Substitutions in a minibinder against DNA primase from Alphaproteobacteria

Target sequence: MRRASQAHILPILHRLLPDGRIKGSQYFARNPKRNDKSLGSFSVNFKTGQWADFATNDKGGDLISLCAYLHDLSQKESAQRIAQMVGI

Starting binder, 91 residues: NRDLRAAKKYLKKKIKVVKKLLKKVKGHKKLKRDAKTLLRFLKRNLKETERLQNDPSASAREIATYINYFNTARSGFEYVLEETLEAAAAS

Structure prediction before any mutation:
């Protein structure tokens, strides 16, 4: 599950965090759970899936934890959502 | 630990930068709030970096896990710091 998610990490990121910007191996975006108009405190390393919001100290190590965080899902529900996105 | 020493030095340096920024933007509500958020991140991480430096039971794995998080969060911090510095210069 996690390995397949990493193979498709950038398309998944565009679906989870639209309007992000890429710089180097990082994807920068606003945290959609925070209504903070200009502060794009969210970053994802799209080589590893590791992510953090530097404003809130929320963090995780993979796309499964990211999707679970963003949509308030269990880890199992998030893994299923990610698998549907990548056709697994 | 070499990575913790580097993080501490970085954090102390950036705290000075953001404190100067905060003085520059004191009359600008949005930029002041952004600068305060930047400063809070730096202070929180300085405290955690020092805690790990001073904890004899901290494992190499725990330290590496923290450093990986810090590097990911720092990338977002730097992106926003640069935008905030640019906005302050334009205002």
């Amino acid at each position: 599950m996690r390995r397949a998610s990493q193979a498709h990490i950038l398309p998944i990121l565009h679906r989870l965090l639209p309007d992000g910007r890429i710089k180097g191996s990082q994807y920068f975006a606003r945290n959609p759970k925070r209504n903070d108009k200009s502060l794009g405190s969210f970053s994802v390393n799209f080589k590893t899936g590791q992510w953090a919001d530097f404003a809130t100290n929320d963090k995780g190590g993979d796309l499964i934890s990211l999707c679970a965080y963003l949509h308030d899902l269990s880890q199992k529900e998030s893994a299923q959502r990610i698998a549907q996105m990548v056709g697994i | 630990n070499r990575d913790l020493r580097a993080a501490k030095k970085y954090l102390k340096k950036k705290i000075k930068v953001v404190k100067k920024l905060l003085k520059k933007v004191k009359g600008h509500k949005k930029l002041k709030r952004d600068a305060k958020t930047l400063l809070r991140f730096l202070k929180r991480n300085l405290k955690e970096t020092e805690r790990l430096q001073n904890d004899p039971s901290a494992s190499a794995r725990e330290i590496a896990t923290y450093i990986n998080y810090f590097n990911t969060a720092r990338s977002g911090f730097e992106y926003v710091l640069e935008e905030t510095l640019e906005a302050a210069a334009a205002s």

Every structure and every effect on binding described here is predicted by computation, not measured.

1. What does G76->L, in the binder's helix 3, do to the starting design? Result: Computed binding goes down sharply. G76 lies against target F28, S43 and F54, only grazing them, and with leucine the binder can no longer be placed reliably on the target. The helix probably approaches too closely here to leave room for a large side chain. The starting design remains the current lead.

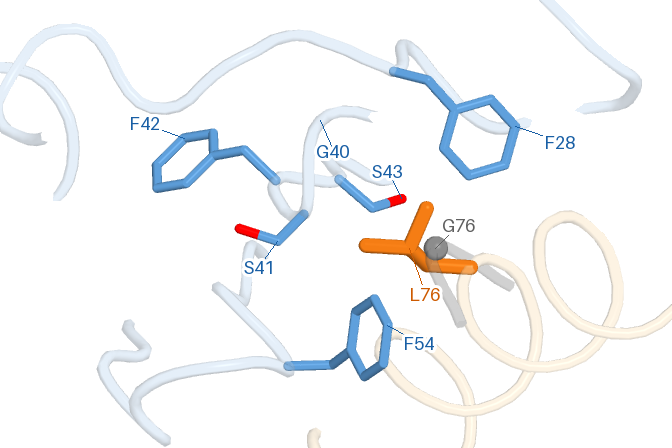
G76->L beside target F28, S43 and F54, with the old side chain gray, the new one orange and target residues blue. Throughout, dashed lines are the polar contacts of just the one model drawn; the discussion ignores those that don't recur across predictions.

2. How does A73->D, also in helix 3, compare with the current lead? Result: It ranks worse and is set aside. Alanine makes faint contact with target S43, A52 and F54. Aspartate rests against F54 and forms a salt bridge with target K59, but binder Y69 loses target A52 and N57, and the backbone hydrogen bond from binder T72 to target S43 disappears. The new charge pair may not repay the cost of holding a short carboxylate against an aromatic ring.

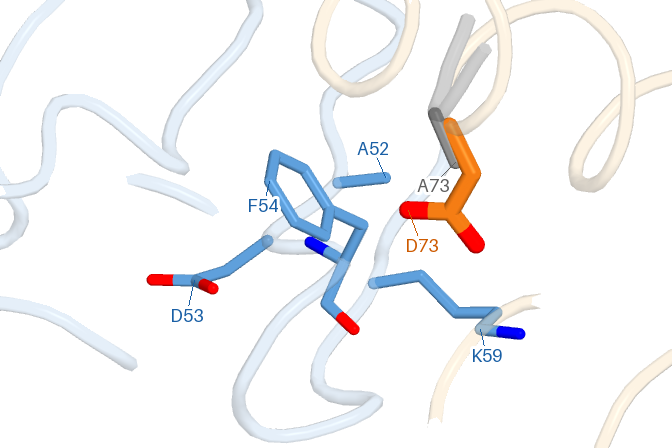
A73->D with target A52, D53, F54 and K59.

3. What follows from T37->Y in helix 2? Result: Computed binding is essentially unchanged, so threonine stays. Tyrosine keeps threonine's contacts with target L39 and A55 and extends to target R34, which it both touches and hydrogen-bonds. Binder D34 also meets target L39. The added contacts bring no net benefit, perhaps because a bond to a flexible loop arginine must compete with water.

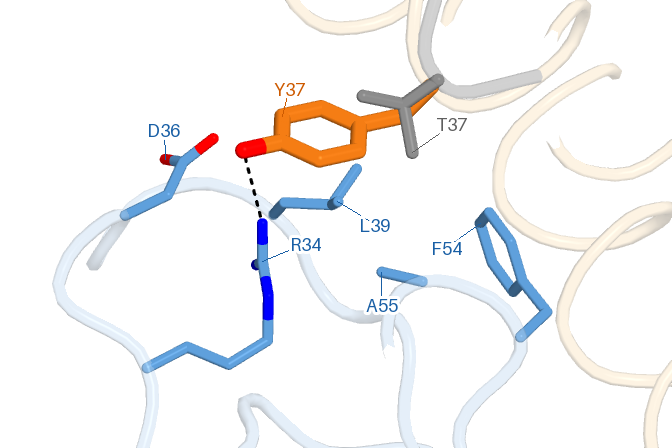
T37->Y with target R34, D36, L39, F54 and A55.

4. How does the binder fare with F41->M in helix 2? Result: The predicted effect is strongly negative, and the variant is dropped. Binder F41 sits against target F54. Methionine spreads over target L39, S41, F54 and A55, but the pose shifts: binder L38 exchanges target F54 for L39, T37 loses target A55, and R44 loses target N57. A flexible chain touches more residues here, yet apparently cannot replace the fit of one rigid ring against another.

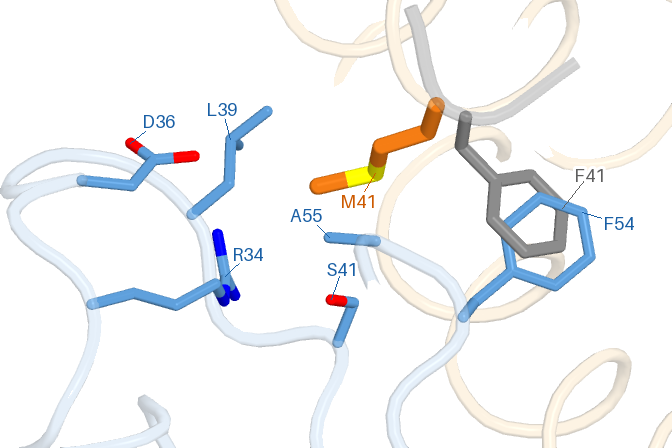
F41->M with target R34, D36, L39, S41, F54 and A55, the old binder laid onto the new pose.

5. What is the effect of A73->E in helix 3? Result: The variant ranks level with the current lead and is not adopted. Glutamate lies against target A52 and F54, which alanine only brushes. Binder N68 gains a hydrogen bond to target Q50, while binder Y69 trades target A52 and N57 for G60. Glutamate may be better tolerated than aspartate because its extra methylene offers nonpolar surface and carries the charge farther out.

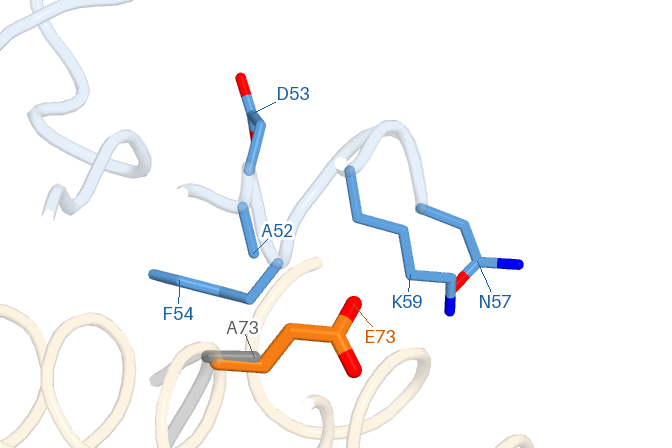
A73->E with target A52, D53, F54, N57 and K59.

6. What happens with K30->T in helix 2? Result: The predicted effect is neutral, and lysine is retained. K30 touches target S38 and hydrogen-bonds to it, whereas the shorter threonine hardly reaches it. Binder R33 takes up a hydrogen bond to S38, and binder T72 loses its backbone bond to target S43. The lysine contact seems dispensable, possibly because a neighbor can stand in for it.

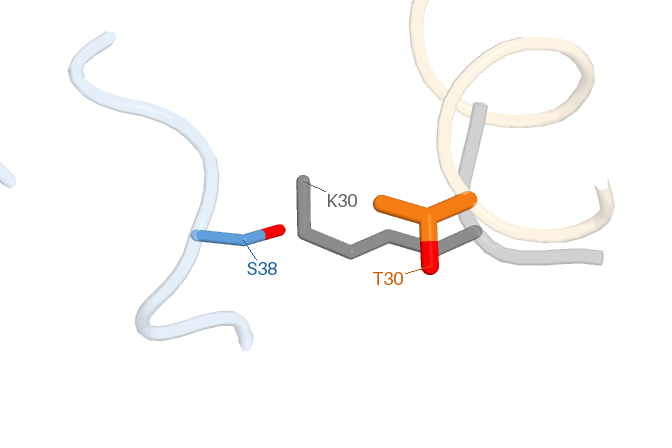
K30->T with target S38.

7. Where does A73->S, in helix 3, leave the design? Result: This substitution is expected to reduce affinity, so alanine stays. Serine skims target S43, A52 and F54 just as alanine does. Binder Y69 moves from target A52 and N57 to G60, but it does the same in the neutral glutamate variant, so the contacts do not explain the decline. Serine's polarity or weaker preference for helices could contribute.

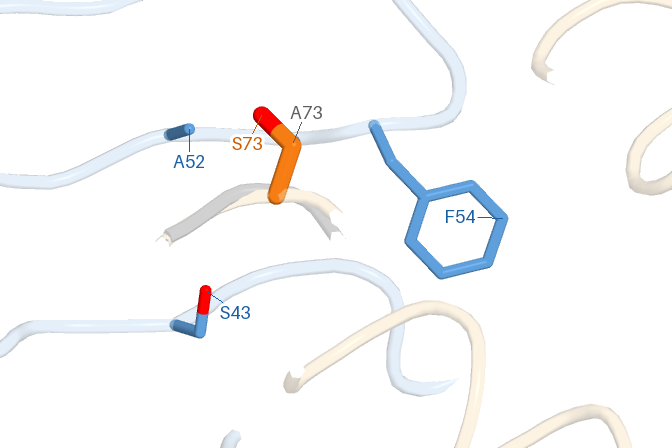
A73->S with target S43, A52 and F54.

8. What does S75->A do in helix 3? Result: Computed binding goes up, and this variant becomes the current lead. Both side chains rest against the target's strand residues Q26 and F28, and no contacts change elsewhere. The gain is therefore likely to come from the residue itself: a methyl group suits the face of F28 better than a hydroxyl does, and alanine favors a helix.

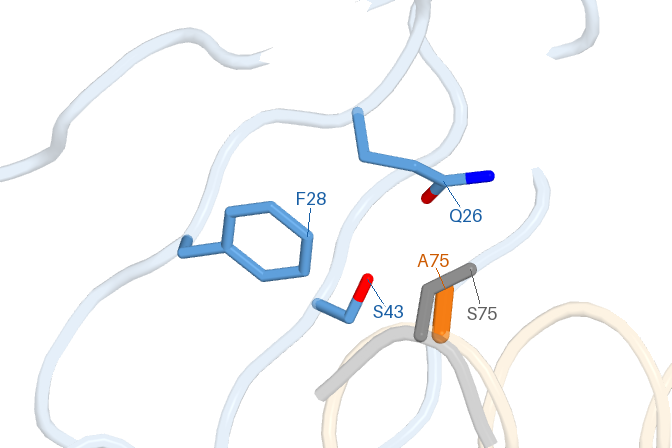
S75->A with target Q26, F28 and S43.

9. How does F41->K, in helix 2, compare with the current lead? Result: It ranks far worse and is discarded. Phenylalanine's contact with target F54 gives way to a complex too uncertain to describe. Lysine can interact favorably with aromatic rings, but here it probably removes a central piece of nonpolar surface and brings a charge where water would otherwise be excluded.

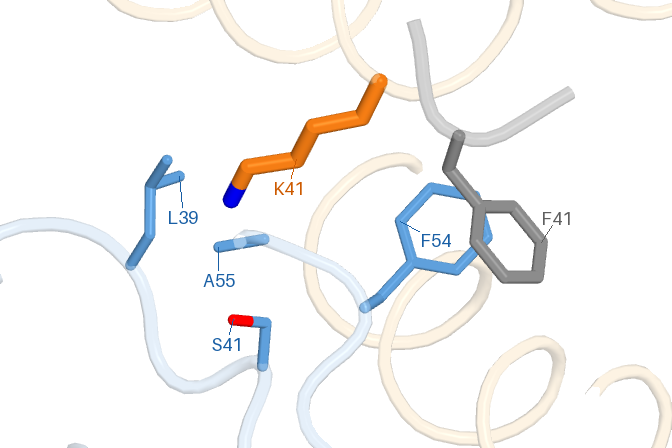
F41->K with target L39, S41, F54 and A55.

10. What comes of T72->F in helix 3? Result: The predicted effect is negative, and threonine is kept. In the current lead, T72 touches target Q50 and W51. Phenylalanine adds target Q26, S43, V44, N45 and A52, but binder Y69 loses target A52 and binder A75 loses target Q26. The ring may be too bulky for this patch of strands, gaining its contacts at its neighbors' expense.

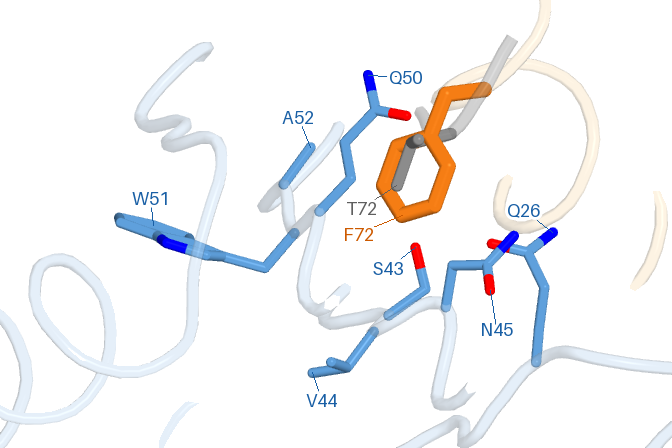
T72->F with target Q26, S43, V44, N45, Q50, W51 and A52.

11. How does the design respond to R44->S in helix 2? Result: Computed binding holds steady, and the current lead is unchanged. Arginine reaches target N57, while serine makes no lasting contact with the target. Since that loss has no clear cost, the long, mobile arginine probably contributes little in this design.

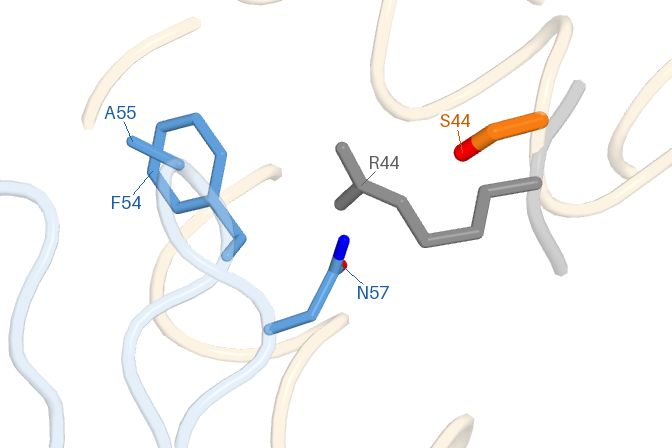
R44->S with target F54, A55 and N57.

12. What is the outcome of V80->A in helix 3? Result: The substitution is expected to enhance affinity and joins S75->A in the current lead. Alanine keeps valine's contacts with target L39 and F54. Binder L38 now reaches target L39, and binder Y79 hydrogen-bonds to target R21. Target D36 loses both a salt bridge with binder R33 and an unfavorable closeness to binder D34. The smaller, helix-favoring residue may let the binder settle more comfortably against the target's loops.

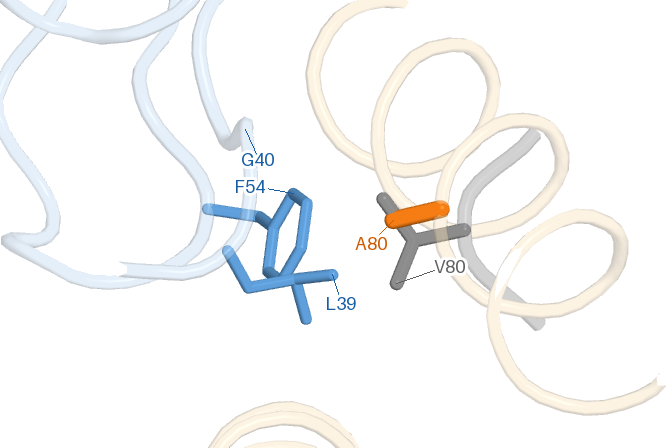
V80->A with target L39, G40 and F54.

13. What does G76->A do in helix 3? Result: Computed binding goes down, so glycine remains. The added methyl turns faint contacts with target F28, S43 and F54 into firm ones, and binder Y79 gains target K23. Those gains do not account for the outcome. Taken with the larger setback from leucine, it suggests that even a methyl crowds this spot, despite alanine's usual advantage in a helix.

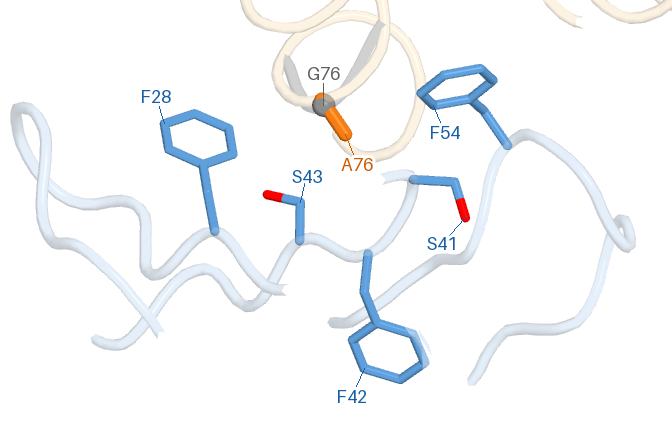
G76->A with target F28, S41, F42, S43 and F54.

14. How does F41->L, in helix 2, fare? Result: A large drop in affinity is predicted, and phenylalanine stays. The current lead holds F41 against target F54, but the leucine variant yields no dependable binding arrangement. Leucine and methionine are both nonpolar and both rank far worse, so hydrophobicity alone seems insufficient. The size and flat shape of the ring probably matter.

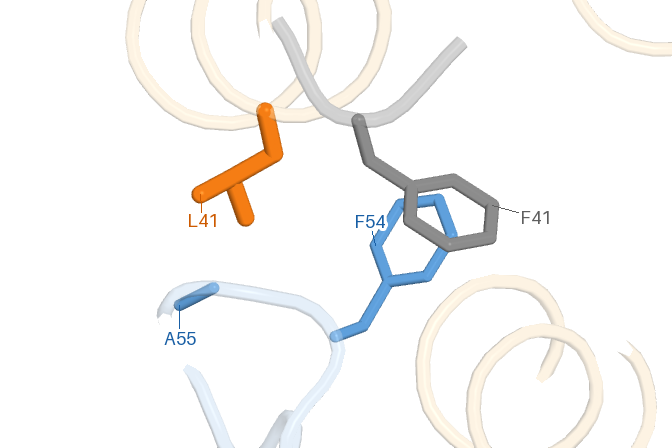
F41->L with target F54 and A55.

15. What follows from T72->I in helix 3? Result: The variant ranks better and becomes the current lead, carrying S75->A + V80->A with it. Isoleucine keeps threonine's contacts with target Q50, W51 and A52, adds S43, and forms a backbone hydrogen bond to that serine, as threonine does in the starting design. Binder Y69 trades target A52 and N57 for G60, and binder Y79 loses its bond to target R21. Isoleucine retains threonine's branching but replaces the hydroxyl with an ethyl group, plausibly filling the site without phenylalanine's bulk.

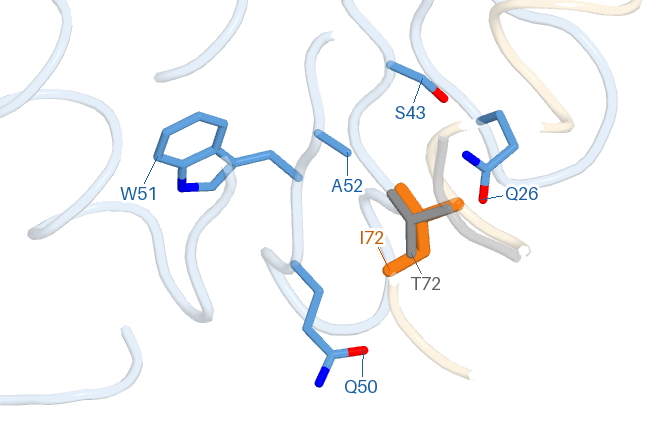
T72->I with target Q26, S43, Q50, W51 and A52.

16. What is the effect of I72->N at the same position? Result: It is expected to reduce affinity, and isoleucine is retained. Asparagine touches target Q50 and W51 and hydrogen-bonds to the W51 backbone, but gives up S43 and A52. Binder Y69 regains its bond to target N57 and leaves G60, while binder A73 loses target F54 and A75 loses target F28. The new polar bonds apparently cannot make up for the lost nonpolar fit.

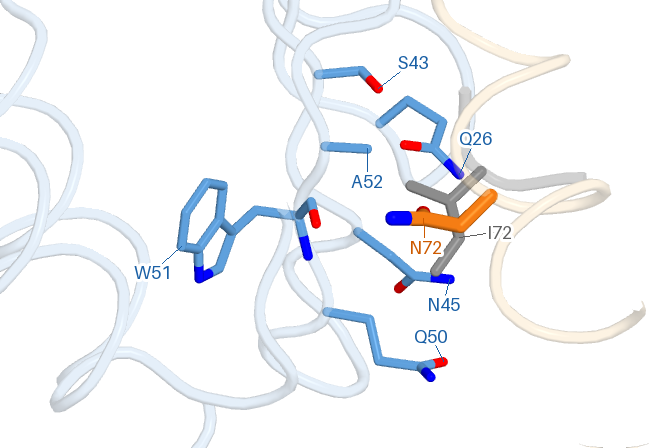
I72->N with target Q26, S43, N45, Q50, W51 and A52.

The best design overall is variant 15, which combines T72->I + S75->A + V80->A. It ranks far better than the starting design, and its interface is predicted with confidence.

Final sequence: NRDLRAAKKYLKKKIKVVKKLLKKVKGHKKLKRDAKTLLRFLKRNLKETERLQNDPSASAREIATYINYFNIARAGFEYALEETLEAAAAS

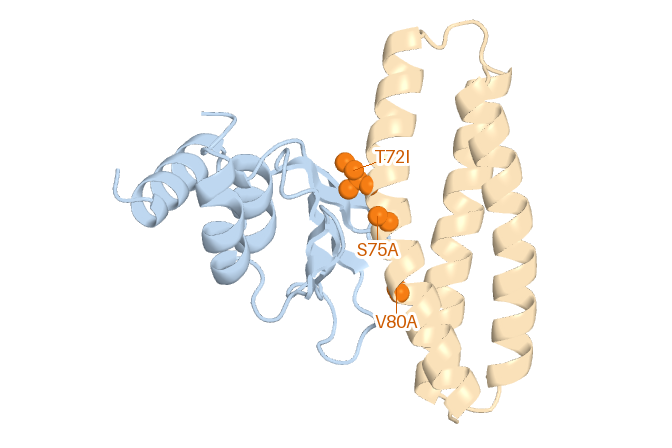
The whole final complex, with the target pale blue, the binder pale orange and the side chains that differ from the start as orange spheres.

The predictions favor a close, largely nonpolar fit around target F54, which is met by binder L38, F41, A73, F77 and A80. Of the residues tried, binder position 41 needs phenylalanine and position 76 needs glycine. Alanine is preferred at 75, against target Q26 and F28, and at 80, against target L39 and F54. It also suits 73, where glutamate is tolerated but aspartate and serine rank worse. Position 72 favors a medium-sized, branched, nonpolar side chain over target S43, Q50, W51 and A52.

Binder positions 30, 37 and 44 each accept the one substitution tried. Binder Y69, Y79 and E82 extend the modelled interface, the last through a salt bridge to target K23, but are not themselves tested. The predictions argue against replacing the ring at 41, adding a side chain at 76, or placing a bulky ring or a polar amide at 72. They also warn against counting on an extra hydrogen bond or salt bridge when it disturbs the surrounding fit.